The site on this ABM domain-containing protein from the Terrabacteria group poses two chemical problems at once. The exposed edge of a β-strand offers backbone groups that need hydrogen-bond partners, while the nonpolar side chains beside it need cover from a surface that also accommodates the charges around the rim.

Target sequence: MFARVSTYKGSPGRAVEASRQIEETTDRLRAMTGFAGAYLLIDNTSGKALTITLWESAEAMQASAAAANPLRDMVAQALGAAEPPSVEMFEVASRI

Starting minibinder, 81 residues: SERLEIAAAIVRRAFREDFPSERALDEFVDSFVTSVRRAVRRAAAADDDDDDDDAGRWRLYPIPFTLADGRTIYAPVLLRQ

Predicted starting complex, target first:
Amino acid sequence: MFARVSTYKGSPGRAVEASRQIEETTDRLRAMTGFAGAYLLIDNTSGKALTITLWESAEAMQASAAAANPLRDMVAQALGAAEPPSVEMFEVASRI
Amino acid sequence: SERLEIAAAIVRRAFREDFPSERALDEFVDSFVTSVRRAVRRAAAADDDDDDDDAGRWRLYPIPFTLADGRTIYAPVLLRQ
Repeated sequence: MFARVSTYKGSPGRAVEASRQIEETTDRLRAMTGFAGAYLLIDNTSGKALTITLWESAEAMQASAAAANPLRDMVAQALGAAEPPSVEMFEVASRI
Repeated sequence: SERLEIAAAIVRRAFREDFPSERALDEFVDSFVTSVRRAVRRAAAADDDDDDDDAGRWRLYPIPFTLADGRTIYAPVLLRQ
């Protein structure tokens, strides 16, 4: 299991607008090969937000990057972010 | 679930510096987990014909919740139904 994590420094009070944009964005991602889920948190007070997309393989996560990059930019705009989001990628260690 | 445990660990890591104590951070992560589980139950209760398309059917569940310090968190979740 692999995770791409984006951290946003948005503006206060954008959570409703950003949630709608993220909903549309996630619809596009869930059609991609190896997509395994998504989570979102928005702190509407600080404007900090976090998106987590899960992928079955590193190859699936890498292949999704071309589609995910412009979607991330749209989310950042909806959140009122003045800086590019921070993006991290993880291999999740399986149990045992 | 394994996916929710992964998400909870990532949330804890990403928000560690935003809370004044481990207890406050623990409460935040628990609220996230609880909100996700509630959203999945709510979607399952509203399901009338989606149970035959479980392999690729995904739904986003935006869930606002307010912390004791007055923060409002929106935690939409995309889960397979």

All structures and binding outcomes here come from computational prediction, and none has been measured.

In the starting design, the binder's second strand pairs with the target's edge strand, through backbone hydrogen bonds from T72, Y74, P76 and L78 to target N44, I42, L40 and A38, respectively. Its first helix lies across the target's sheet, and its second helix brings F28 and F32 against target L41. Each variant is compared with the baseline, the best design so far, which is initially this one.

P76F is predicted to leave binding about the same. Like the proline, the phenylalanine touches target L40 and hydrogen-bonds to its backbone. The ring also reaches target I42, but binder Y74 loses target V16, so gain and loss may cancel. The baseline stays.

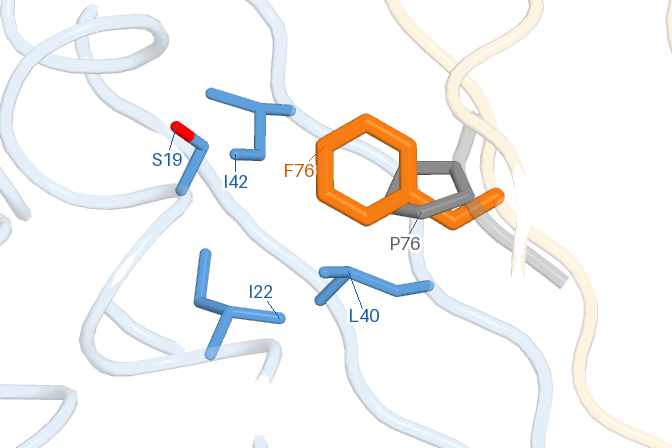
P76F beside target S19, I22, L40 and I42, with the old side chain gray, the new one orange and target residues blue. The close-ups each come from a single predicted structure, whose polar contacts are dashed; a bond that most other predictions lack is treated as absent in the text.

With A14S, expected affinity is essentially unchanged. Serine keeps this helix position's backbone bond to target K48 and its contact with target L50, suggesting room for a small hydroxyl. It is not adopted.

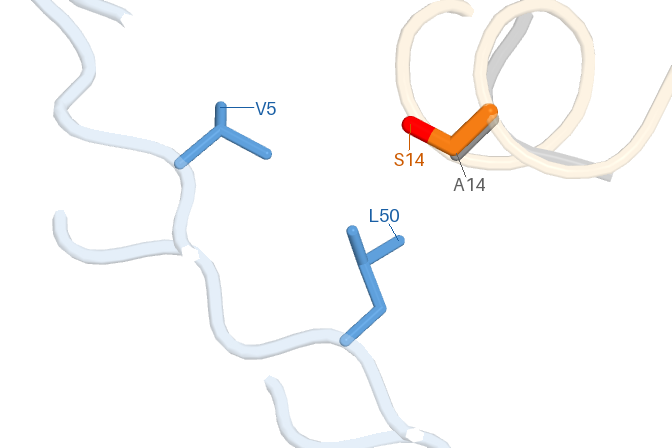
A14S with target V5 and L50.

F32D + L78A is predicted to impair binding severely. Binder F32 covered target Y39 and L41, and L78 lay against target T26, F35 and A38. The variant cannot be placed reliably, so its new contacts are unknown. Putting a charge in one nonpolar patch while stripping cover from another could explain this, though their shares cannot be separated. Both are discarded.

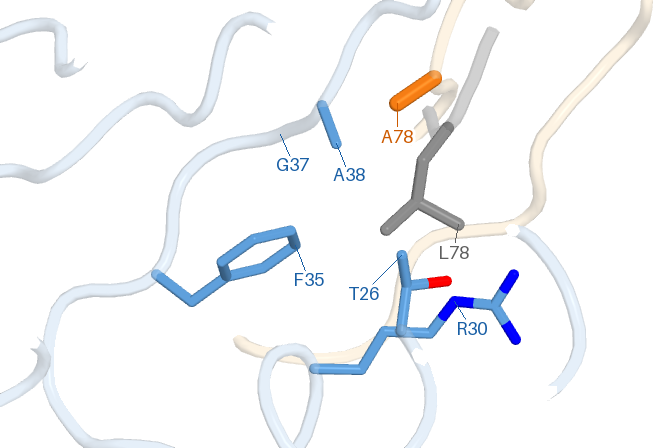
L78A with target T26, R30, F35, G37 and A38.

T72K makes no appreciable difference to predicted binding. The main-chain pairing with target N44 survives, as it can with many side chains, and a backbone bond to target T45 appears, while binder Y74 slips off target V16. Threonine stays.

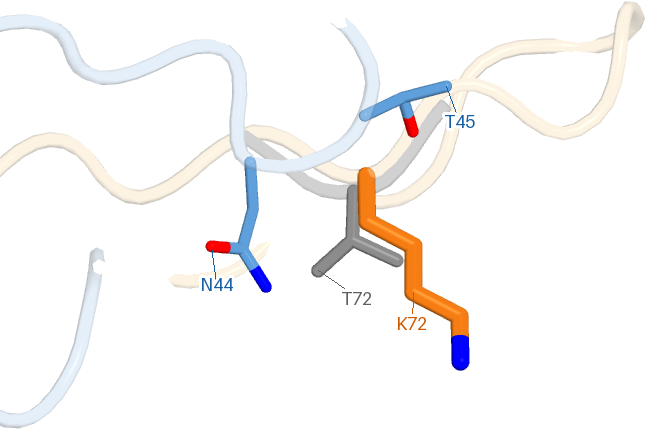
T72K with target N44 and T45.

A large reduction in affinity is expected for L4K + F28I. Binder position 4 loses its backbone bond to target Y39 and now only grazes it, and the shorter isoleucine no longer reaches target L41. Binder W58 also loses target A36. Both helices seem less well seated, and neither substitution is kept.

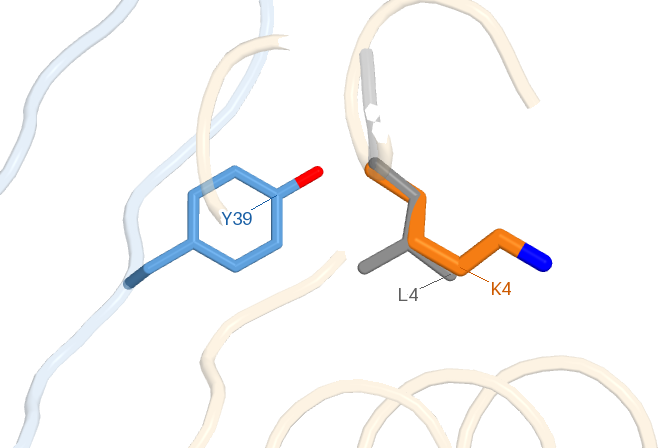
L4K with target Y39.

F28K on its own is predicted to impair binding. Lysine makes no lasting target contact where the ring met target L41. Binder F65 and A75 now touch that leucine and R71 bonds to target T45, but the bonds from binder L4 to target Y39 and binder T72 to target N44 disappear. The phenylalanine, which is retained, probably helps position the surrounding interface.

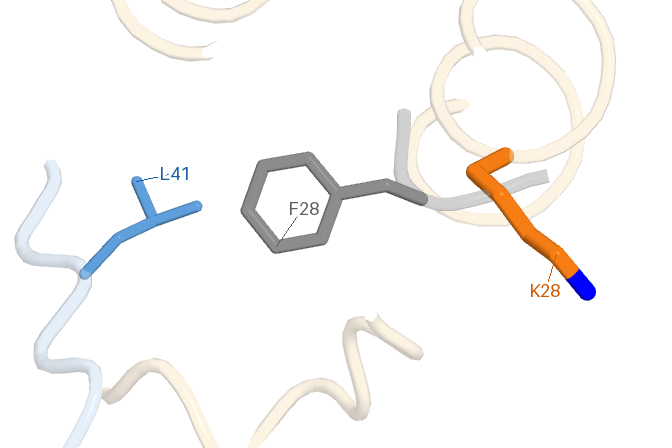
F28K with target L41.

L78E leaves expected affinity about level. Glutamate still touches target F35 and A38, but gives up target T26 and the backbone bond to A38 while forming a salt bridge with target R30. That looks like an even trade at a spot bordered by both nonpolar and charged groups, and the baseline stands.

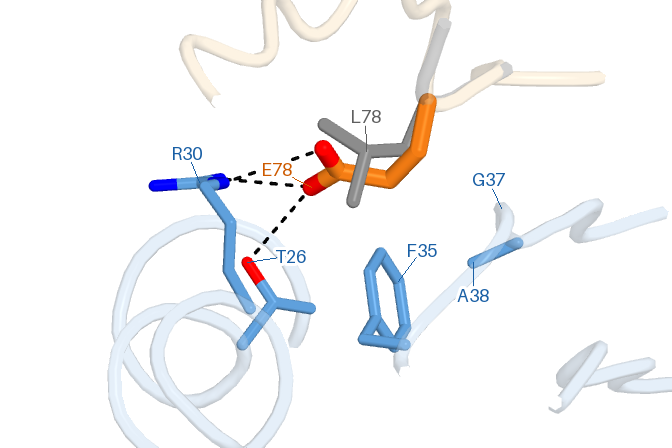
L78E with target T26, R30, F35, G37 and A38.

For V77I + L78H, predicted binding again changes little. Isoleucine meets target Y39 as valine did. Histidine keeps target T26 and the backbone bond to A38, exchanging the leucine's side-chain contacts with F35 and A38 for a hydrogen bond to target R30. Neither is carried forward.

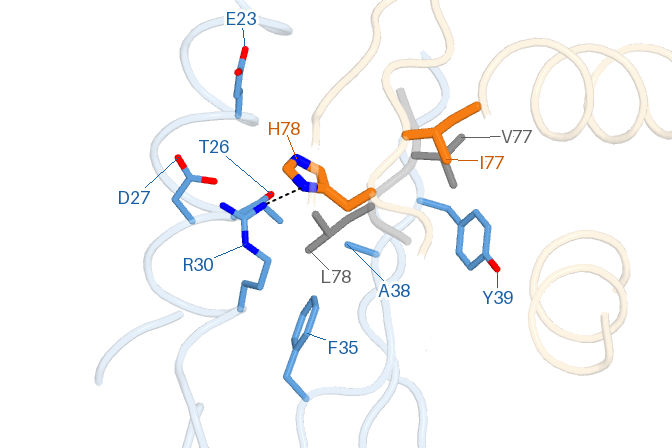
V77I + L78H with target E23, T26, D27, R30, F35, A38 and Y39.

A14V + R71Q is expected to reduce affinity. Valine keeps the alanine's contacts with target K48 and L50, and glutamine settles against target T45, which arginine only brushed. However, the strand loses its backbone bonds to target N44 and L40. A branched residue at position 14 might push the binder out of place, but the glutamine could also be responsible. Both are dropped.

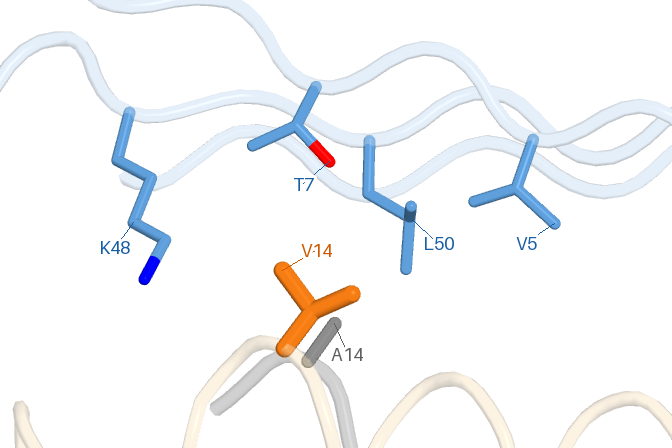
A14V with target V5, T7, K48 and L50.

Predicted binding holds roughly steady with L60V + R71N. Both shorter side chains fall out of regular contact, the leucine having touched target E23 and the arginine having skimmed D43 and T45. The binder shifts, W58 leaves target R30, and the backbone bond to target N44 breaks. The contacts do not explain why this costs so little. The baseline is unchanged.

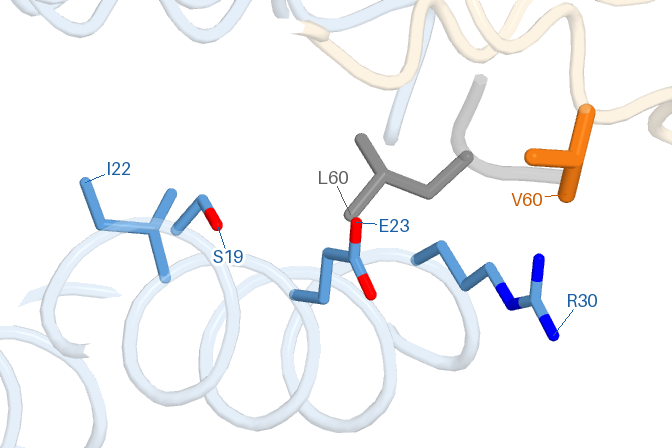
L60V with target S19, I22, E23 and R30.

L4Q + A75V is predicted to impair binding. Glutamine, like lysine earlier, loses the backbone bond to target Y39. Valine makes fuller contact with target L41 than alanine did, but binder I73 loses that same leucine and T72 unpairs from target N44. Crowding at the strand or a looser first helix could be the cause, and the pair is set aside.

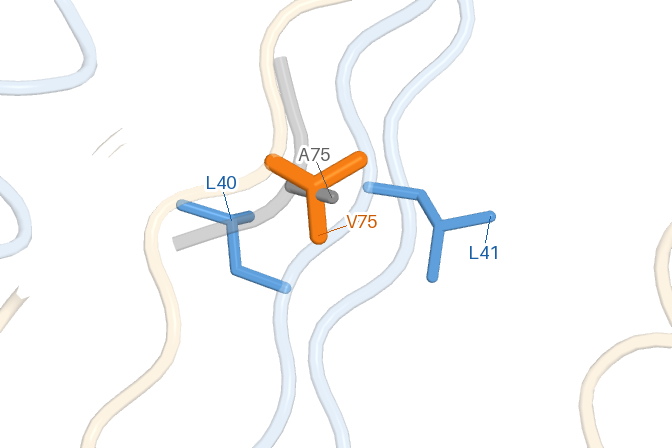
A75V with target L40 and L41.

L79V has little effect on expected affinity. The binder adopts a different pose, with position 79 touching target A15 instead of Y39, and the bonds from binder L4 to target Y39 and binder W58 to target R30 are lost. Given that movement, this says little about the original leucine contact. Leucine stays.

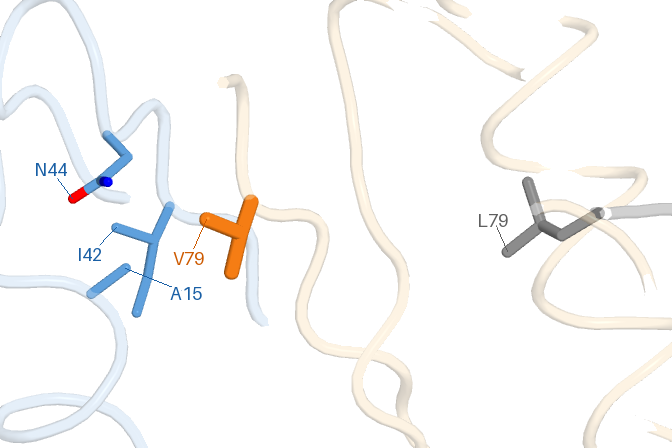
L79V with target A15, I42 and N44, the old binder laid onto the new pose.

L78M is predicted to be neutral for binding. Methionine, similarly nonpolar, reproduces the leucine's contacts with target T26, F35 and A38, backbone bond included, although binder W58 loses its bond to target R30. It is not taken forward.

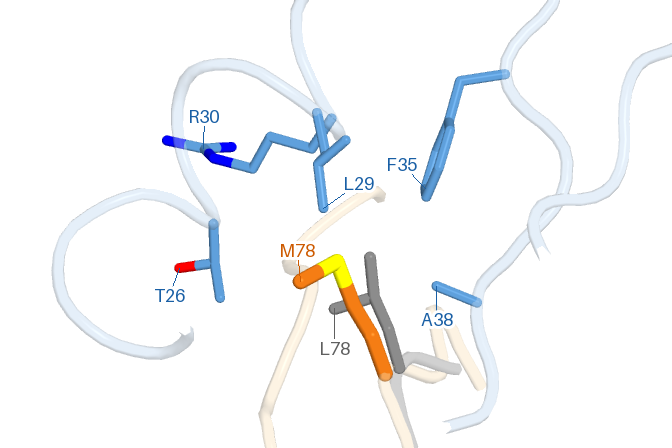
L78M with target T26, L29, R30, F35 and A38.

P62R is predicted to improve binding greatly. The proline, in the binder's first strand, had no consistent target contact, whereas arginine reaches target E23 and forms a salt bridge. Binder R3 and R71 also gain contacts with target M1 and D43, while W58, Y74 and L78 each give a little up. Pairing with the helix's carboxylate is the likely benefit, and removing a proline may also help the strand. This becomes the baseline.

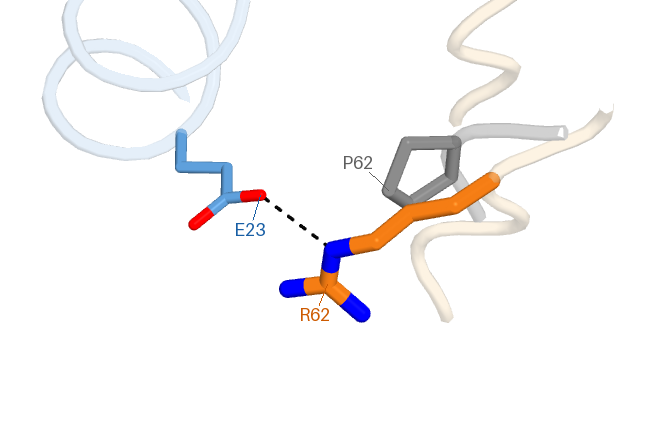
P62R with target E23.

V77M is expected to reduce affinity sharply. Methionine touches target Y39 just as valine did, and binder Y74 even regains target V16, so the contacts do not account for the loss. Since isoleucine was tolerated in an earlier pair, a β-branched side chain may be what supports the strand here. Valine is retained.

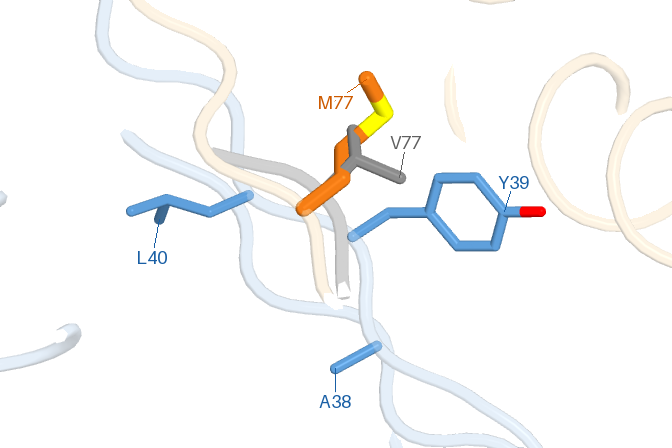
V77M with target A38, Y39 and L40.

E2R + P76F is expected to enhance affinity. Binder E2 had no stable target contact, and arginine only skirts target V92, A93 and S94. The phenylalanine keeps the proline's contacts with target I22 and L40 and adds S19, while binder Y74 recovers target V16. The ring may fill the space between the target's helix and strand better, but P76F alone was neutral on the earlier baseline, so the credit cannot be assigned. Both substitutions join the baseline.

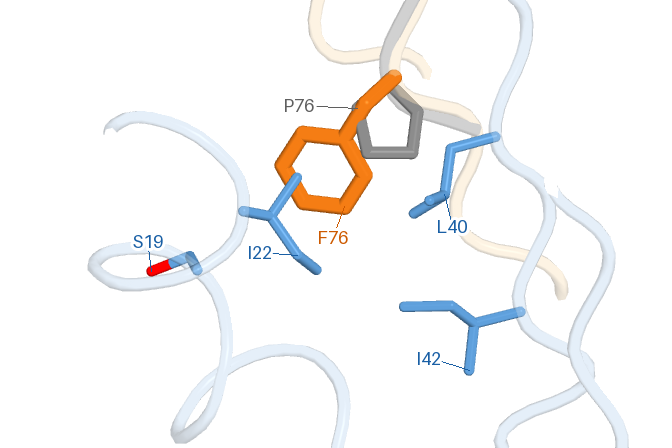
P76F with target S19, I22, L40 and I42.

With R62H + I73F, predicted binding is much the same. Histidine touches and hydrogen-bonds to target E23 in place of the salt bridge, and phenylalanine meets target L41 and D43 as isoleucine did. Binder F15 and F65 gain target L41, while F32 loses target Y39. Engaging E23 may therefore matter more than a full positive charge. The baseline stays.

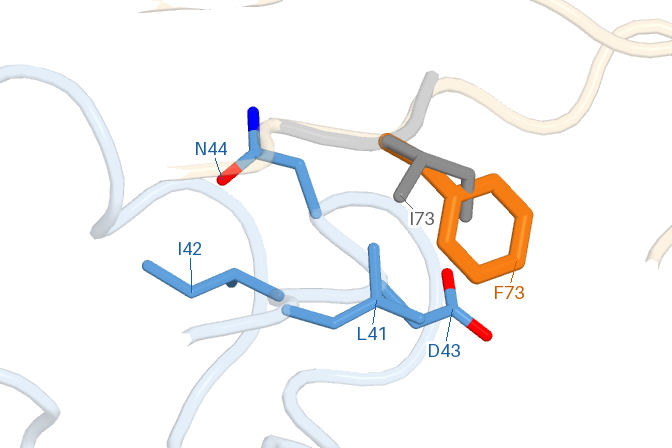
I73F with target L41, I42, D43 and N44.

The best design carries E2R + P62R + P76F. It is predicted to bind far better than the start, with a confidently modelled interface.

Final sequence: SRRLEIAAAIVRRAFREDFPSERALDEFVDSFVTSVRRAVRRAAAADDDDDDDDAGRWRLYRIPFTLADGRTIYAFVLLRQ

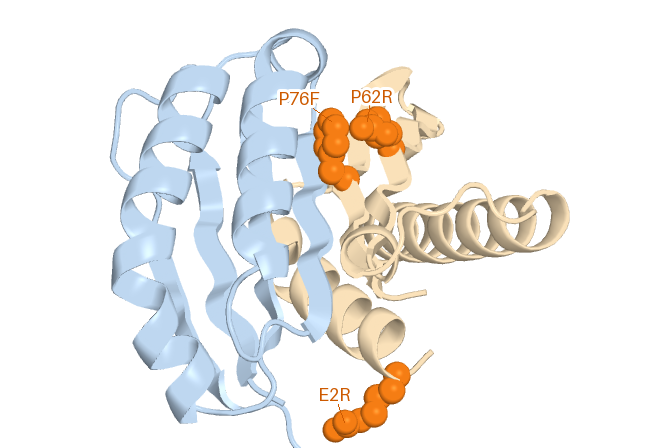
The whole final complex, with the target pale blue, the binder pale orange and side chains that differ from the start as orange spheres.

For this target, the predictions favor a binder strand paired along target A38 to N44, with nonpolar cover over target Y39 and L41. The model prefers phenylalanine at binder position 28 and a β-branched residue at 77, and the pairs tested argue for keeping L4 and F32 and leaving positions 14 and 75 small. Position 62 is best given a side chain that can bond to target E23, with arginine bringing the clearest predicted gain. R2 and F76 are favored together. Position 78 accepts either a sizeable nonpolar residue or a polar partner for target R30. Binder I10 and W58 provide further cover, and R13 and D18 pair with target E88 and K48, though none of these is tested. Avoid lysine at 28 and methionine at 77, and be wary of polar replacements at 4 and 32 or added bulk that disturbs the strand pairing.